# Editing a minibinder against Lentilactobacillus Acr

The target was Acr, from Lentilactobacillus.

Target sequence: MKLYFNELKDYSSNRPLEINETIDVKQQLLQRFPDQVLNASEFKISGVAFTDKGDVVTSLHVEGTLTVPSTRSLKPVDLPVDFQMDEIYVNSKAAEQRYDDEEAVFMVNEDGKIDIDNAVTENIVLQIPMIVLSSDEIAGNEEMPKGNDWEVLSSEEFQKRQEDTKKVDPRLAKLSQFFDDSED

Starting binder sequence: GIVEITYKVDGKTVILTIDLDKDTIELSEPAPNEDFRPFLEYFVKLTRRWRSLLGDNIEVYVNDDKDIVVEADNGEALYFNLKGGITVQ

A model of the two together, with the target as the first chain:
């Protein structure tokens, strides 16, 4: 889905272009963000686009489902995607100066082309939380990856192992303190 | 920056080089055994997953217990324990 400045010149905030479309950006997500995205549904886009003082304004609601790796186990987790994206497109540096740093303002090329699929793709990735865990991981029911000669511990598991080591023999804990003062 | 981790497995010395600026992870030689390959695959994927979300706000280092630690500014950390032992230079 693409919009062009010259196609939007007759639309205003009082009489906008209405948008109701389903887009498929799965391949774009997988190719550009392979470390963040395992799968995606189609996305429903609804909202408006219009021209204001020669600039293009979009106000779009995006919803669908994204499958991402857990930030712990890397196992697939389905995330609902449901967000609003409000963007401003300008075709000159003078126009860009009308907006402050808090607004999402983008310079377009000479052709005045606005690639909505690309904009939506990038905004979807920004919705991914910094911590993503499955319900089993949140409940403590998921095992961490391990092998014969290696294992992985969470912060909680690491702290518990340290506490259990100290409780096994208080004399060994005291001796460890005593000798560690002189070692790397 | 670059993190270099030296460890011994099956009597061989292997160097794991992590360049967080280039997003690369390299071994000095091929995986020394079949158990090491799943570890490396998980470690590489996890580190890339966290860097894709957090950028430069992750650290990779070796702690006093000789674990490889991947730690984020949000307080999340994972501890990779290798029985072959780890030496840091």
């Amino acid at each position: 889905m693409k919009l062009y400045f010259n196609e939007l010149k007759d639309y205003s905030s009082n009489r906008p272009l209405e948008i109701n479309e389903t887009i498929d950006v799965k391949q774009q997500l997988l190719q550009r963000f392979p470390d963040q995205v395992l799968n995606a549904s189609e996305f429903k886009i609804s909202g408006v686009a219009f021209t204001d003082k020669g600039d293009v304004v979009t106000s779009l609601h995006v919803e669908g489902t994204l499958t991402v790796p857990s930030t712990r186990s890397l196992k697939p987790v389905d995330l609902p995607v449901d967000f609003q994206m409000d963007e401003i497109y300008v075709n000159s540096k003078a126009a860009e100066q009308r907006y402050d740093d808090e607004e999402a303002v983008f310079m377009v090329n000479e052709d005045g082309k606005i690639d909505i699929d690309n904009a939506v793709t990038e905004n979807i990735v920004l919705q991914i939380p910094m911590i993503v865990l499955s319900s089993d991981e949140i409940a403590g029911n998921e095992e961490m990856p391990k092998g014969n000669d290696w294992e992985v511990l969470s912060s909680e598991e690491f702290q518990k192992r340290q506490e259990d080591t100290k409780k096994v023999d208080p004399r060994l804990a005291k001796l460890s303190q005593f000798f560690d003062d002189s070692e790397d | 920056g670059i993190v270099e981790i030296t460890y011994k497995v099956d009597g061989k010395t292997v160097i794991l080089t992590i360049d967080l600026d280039k997003d690369t992870i390299e071994l000095s030689e091929p995986a020394p055994n079949e158990d090491f390959r799943p570890f490396l695959e998980y470690f590489v994927k996890l580190t890339r997953r966290w860097r894709s979300l957090l950028g430069d706000n992750i650290e990779v280092y070796v702690n006093d217990d000789k674990d490889i630690v991947v730690e984020a500014d949000n307080g999340e950390a994972l501890y990779f324990n290798l029985k072959g032992g780890i030496t840091v230079q």

All structures were computer models, and the binding effects were predicted from them rather than measured.

## Step 1: Arg49 to Asn

Changing Arg49 to Asn in the binder's helix was predicted to improve binding. Arginine had rested against the target's Pro69 and Leu74, hydrogen bonding to the Pro69 backbone. Asparagine bonded to the backbone of target Asp35 instead, and binder Leu53 gained contact with target Gln36. A short, neutral amide may fit this spot more comfortably. This design became the parent sequence, the base for further edits.

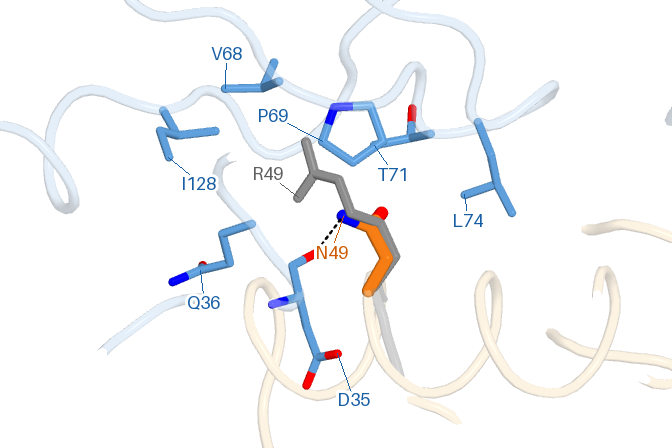
Arg49 to Asn near target Asp35, Pro69 and Leu74, with the old side chain gray, the new one orange and target residues blue. Here and below, any dashes link polar atoms that lie close in one sampled model; the discussion ignores those that don't recur across predictions.

## Step 2: Leu82 to Lys

Leu82 to Lys, on the binder strand that paired with the target, ranked worse. Leucine had only grazed the target's Asp149 and Trp150, and lysine grazed just Asp149. Neighbouring contacts shifted both ways, leaving no clear explanation. One possibility is that the hydrophobic leucine helped support the binder's own fold. The edit was dropped.

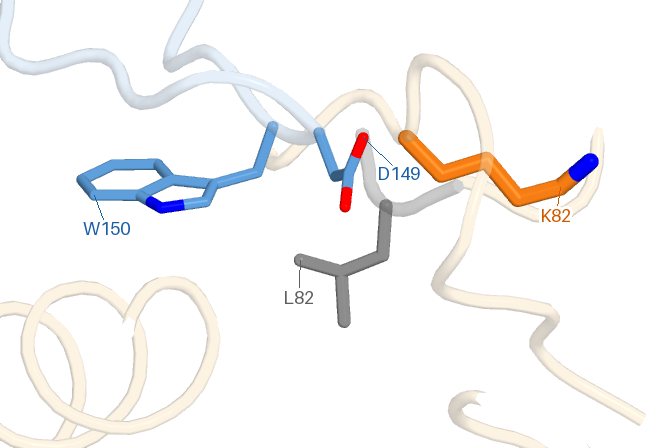
Leu82 to Lys beside target Asp149 and Trp150.

## Step 3: Asn49 to Asp

With Asn49 to Asp, the design was expected to be a far weaker binder. Aspartate touched target Leu74 but lost the hydrogen bond to the target's Asp35 backbone, and binder Leu46, Ser52 and Leu53 also lost contacts. Although similar to asparagine in shape, a charged aspartate side chain cannot donate a hydrogen bond, and target Asp35 may have repelled it. Asn49 stayed.

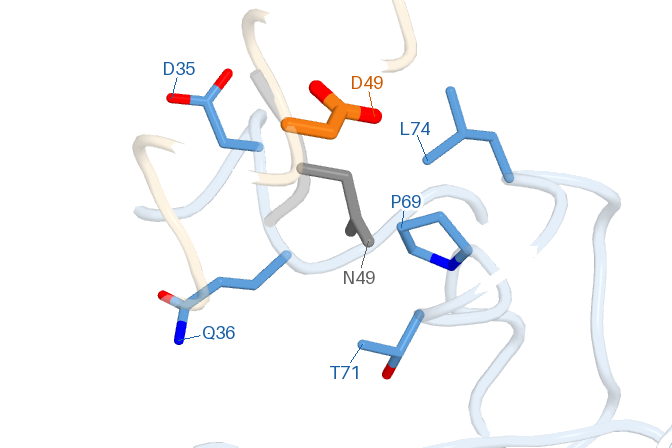
Asn49 to Asp among target Asp35, Gln36 and Leu74.

## Step 4: Asn81 to Glu

Asn81 to Glu, on the binder's pairing strand, left predicted binding about the same. The backbone hydrogen bond to target Glu151 survived. The new carboxylate formed a salt bridge with target Arg161 but also sat near the negative charge of Glu151, so attraction and repulsion may have cancelled. The parent sequence kept Asn81.

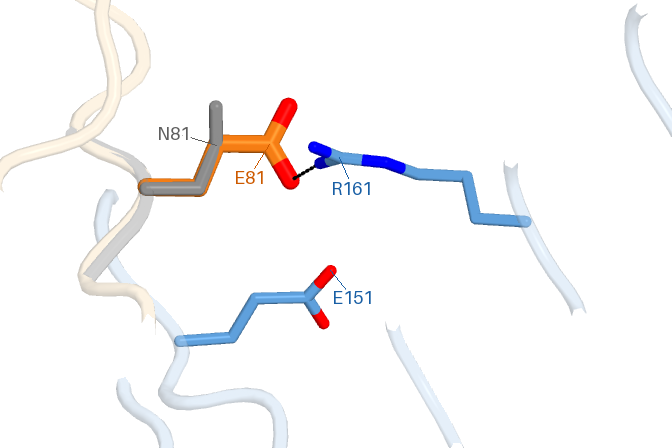
Asn81 to Glu with target Glu151 and Arg161.

## Step 5: Lys83 to Gly

The binder loop edit Lys83 to Gly ranked about level with the parent sequence. Glycine gave up lysine's packing against target Asp149 but preserved the hydrogen bond between their backbones, suggesting that the lysine side chain contributed little. The edit was not adopted.

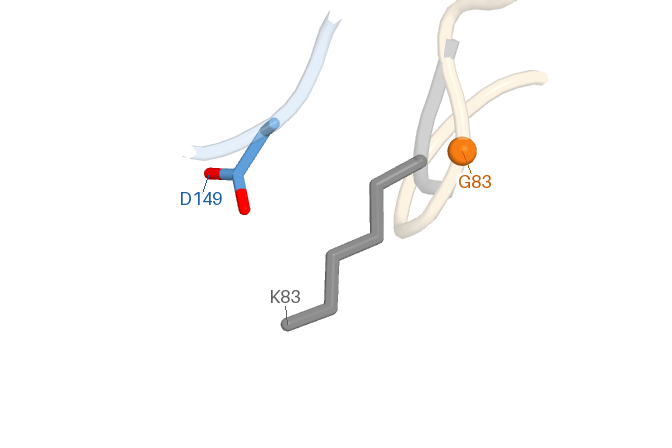
Lys83 to Gly beside target Asp149, with the old binder overlaid on the new pose.

## Step 6: Lys83 to Tyr

Lys83 to Tyr brought no clear predicted change. Tyrosine lay against the target's Asp149, Trp150 and Glu151 and hydrogen bonded to Glu151, while the backbone bond to Asp149 disappeared. The gains may have offset that loss, or this loop position may simply be tolerant. Lys83 remained.

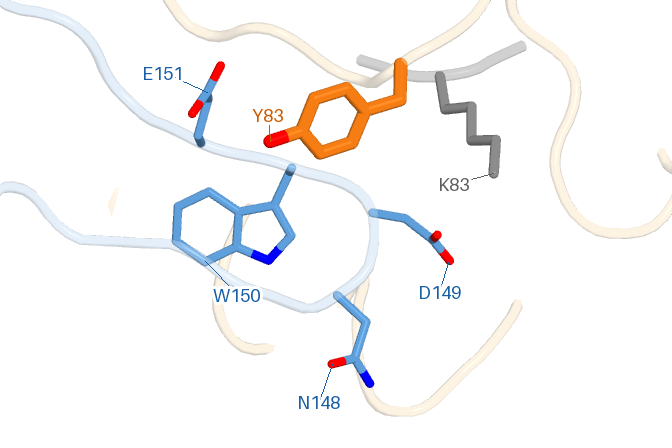
Lys83 to Tyr near target Asp149, Trp150 and Glu151, with the old binder superimposed on the new pose.

## Step 7: Tyr42 to Trp

A large predicted loss followed Tyr42 to Trp in the binder's helix. Tyrosine had nestled among the target's Arg72, Ser73, Leu74, Pro145 and Val152, hydrogen bonding to the Arg72 backbone. Tryptophan bonded to the Ser73 backbone instead, while binder Lys45 lost contact with target Leu74, and binder Leu46 with target Arg72. The bulkier ring probably disturbed a close fit, and it was rejected.

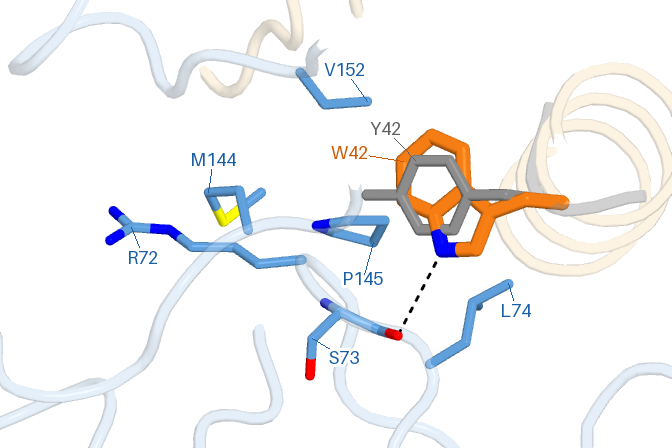
Tyr42 to Trp among target Arg72, Ser73, Leu74, Pro145 and Val152.

## Step 8: Glu76 to Tyr

On the binder's pairing strand, Glu76 to Tyr was predicted to impair binding. Tyrosine reached the target's Thr71 and Ile131, but glutamate's salt bridge with target Arg72 was gone, as was binder Leu46's contact with that arginine. The added packing apparently could not replace the charge pair, so Glu76 was retained.

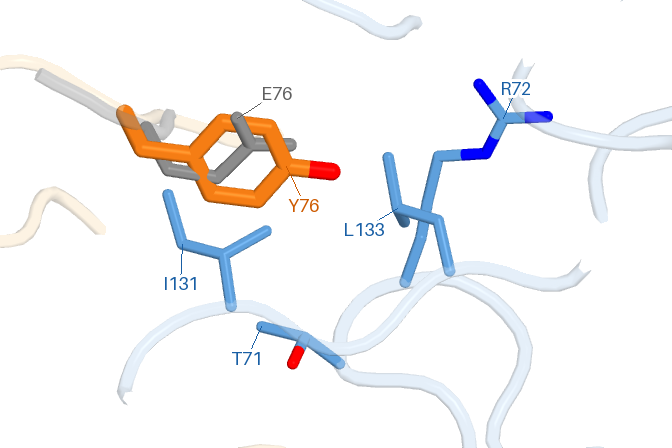
Glu76 to Tyr near target Thr71, Arg72 and Ile131.

## Step 9: Asp67 to Phe

Asp67 to Phe, on the preceding binder strand, produced a predicted gain. A salt bridge with target Arg161 gave way to contacts with the target's Leu153 and Phe158. Hydrogen bonds also appeared from binder Asp65 to target Gln162 and from binder Asn81 to target Glu151. Covering this hydrophobic patch was probably worth more than the charge pair, the reverse of the trade in step 8. Phe67 joined the parent sequence.

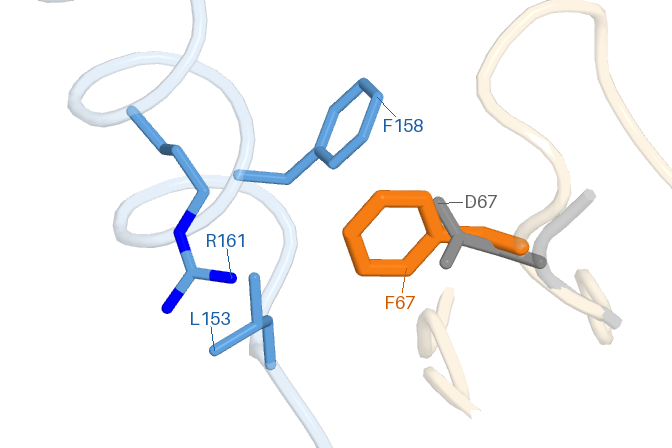
Asp67 to Phe with target Leu153, Phe158 and Arg161.

## Step 10: Tyr42 to Trp

Tried with Phe67 now in the binder, Tyr42 to Trp ranked far worse. Tryptophan still met the target's Leu74 and Pro145, but lacked tyrosine's hydrogen bond to the Arg72 backbone and its contacts with Ser73 and Val152. Binder Leu46 again lost touch with target Arg72. Both attempts suggested that this site suits tyrosine's size and hydroxyl position, and Tyr42 stayed.

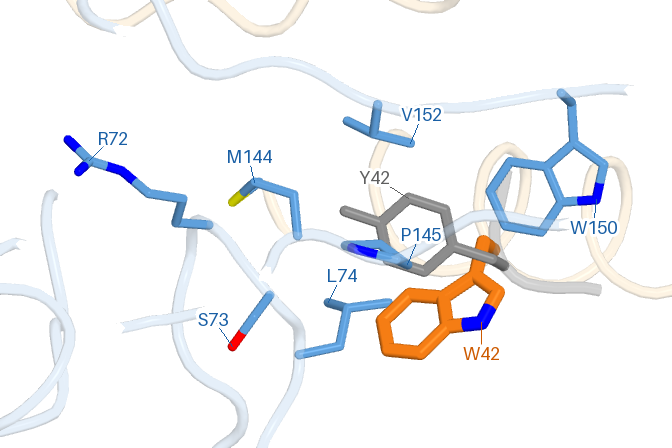
Tyr42 to Trp in the Phe67 binder, near target Arg72, Leu74, Pro145 and Trp150.

## Step 11: Val3 to Thr

Predicted binding was essentially unchanged by Val3 to Thr in the binder's first strand. Neither residue made lasting contact with the target, and their similar branched shapes probably made the swap easy to accommodate. It was not carried forward.

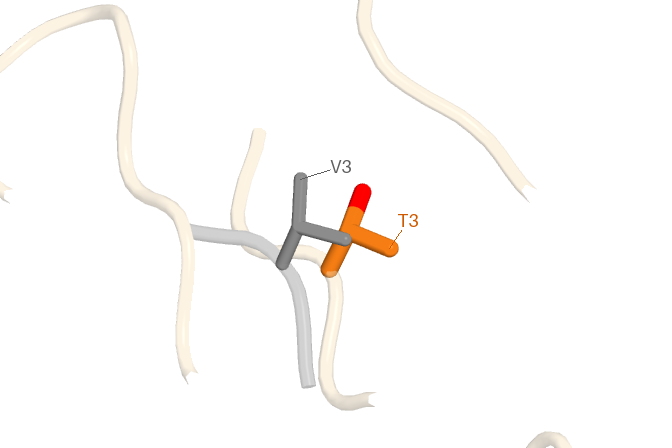
Val3 to Thr, with no target residue near enough to show.

## Step 12: Tyr79 to Ser

Tyr79 to Ser, on the pairing strand, was expected to give a weaker binder. Serine kept the backbone hydrogen bond to target Leu153 and still touched target Phe158. Contact with target Ser155 vanished, however, along with the bond from binder Asp65 to target Gln162. A small side chain presumably covered the target's helix less well than a ring. The edit was discarded.

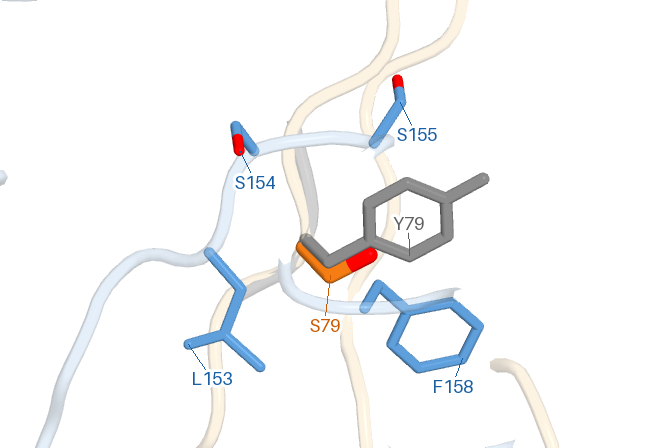
Tyr79 to Ser beside target Leu153, Ser155 and Phe158.

## Step 13: Pro38 to Glu

In the binder's helix, Pro38 to Glu ranked better. Both residues only brushed target Trp150, so direct contacts did not explain the result. Elsewhere, binder Tyr79 gained contact with target Ser154, and binder Lys83 with target Trp150. Replacing a rigid proline may have let the binder settle differently. Glu38 entered the parent sequence.

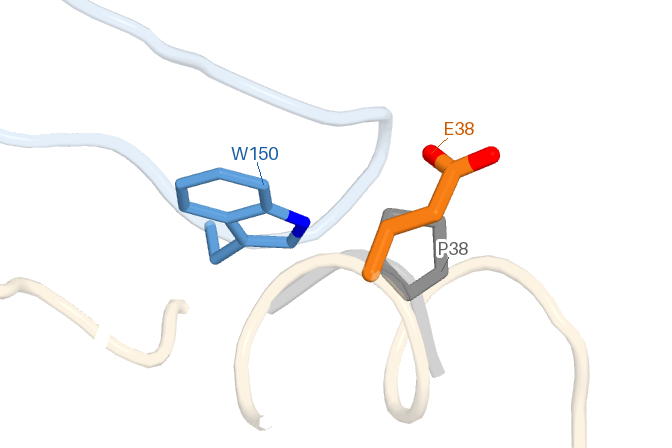
Pro38 to Glu near target Trp150.

## Step 14: Leu53 to Glu

Leu53 to Glu, late in the binder's helix, was predicted to impair binding severely. Leucine had touched the target's Gln36 and Ile128. Glutamate added a hydrogen bond to Gln36 but lost Ile128, and contacts from binder Leu46 to target Arg72 and binder Glu76 to target Ile131 also went. Placing a charge by a hydrophobic surface likely cost more than the bond returned. Leu53 was kept.

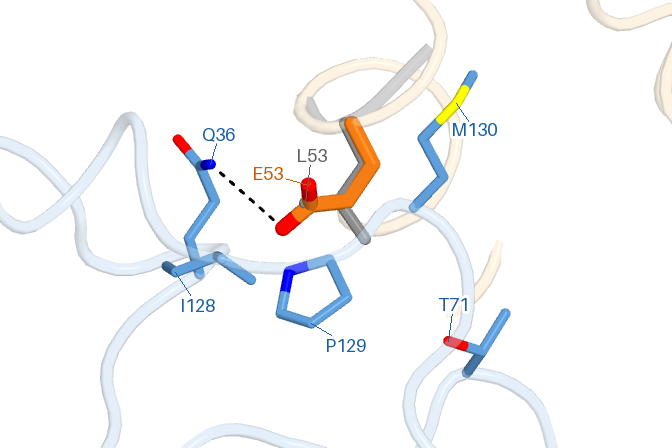
Leu53 to Glu among target Gln36, Ile128 and Met130.

## Step 15: Asp65 to Glu

Asp65 to Glu, in a binder loop, ranked about the same as the parent sequence. The longer side chain kept the charge and the hydrogen bond to target Gln162. Its extra packing against target Phe158 and Gln162 seemed to add little, and the edit was left out.

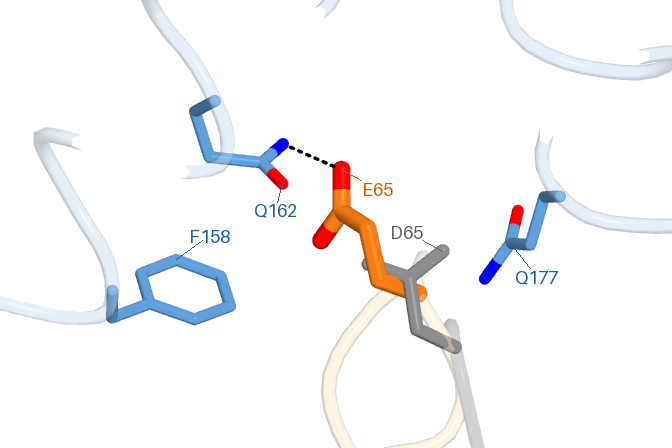
Asp65 to Glu near target Phe158 and Gln162.

## The final design

The best design came from step 13 and combined Arg49 to Asn, Asp67 to Phe and Pro38 to Glu. It ranked far better than the start, and its interface was predicted with confidence.

Final binder sequence: GIVEITYKVDGKTVILTIDLDKDTIELSEPAPNEDFREFLEYFVKLTRNWRSLLGDNIEVYVNDDKFIVVEADNGEALYFNLKGGITVQ

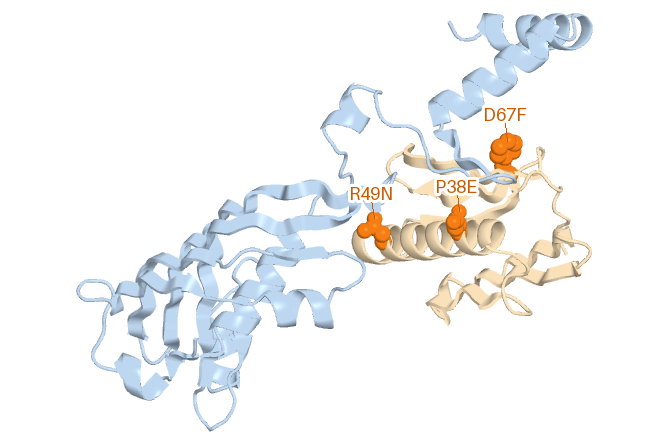
The final complex, with the target pale blue, the binder pale orange and the edited side chains Glu38, Asn49 and Phe67 as orange spheres.

## What this target wants from a binder

The predictions favored a helix and a strand working together. On the binder's helix, they preferred tyrosine at 42, bonded to the target's Arg72 backbone, a neutral amide at 49, bonded to the target's Asp35 backbone, and hydrophobic leucine at 53 against target Ile128. Binder Leu46 was never edited, but its contact with target Arg72 disappeared in every large predicted loss.

Binder residues 79, 81 and 83 paired through their backbones with the target's Leu153, Glu151 and Asp149. Around that pairing, the predictions favored aromatic rings at binder positions 67 and 79 near target Phe158, and an acidic residue at 76 facing target Arg72. Glutamate was preferred to proline at binder position 38, for uncertain reasons, while the edits tried at 3, 65, 81 and 83 made little difference.

The predictions argued most strongly against giving the binder tryptophan at 42, aspartate at 49 or glutamate at 53, and also against tyrosine at 76, serine at 79 or lysine at 82.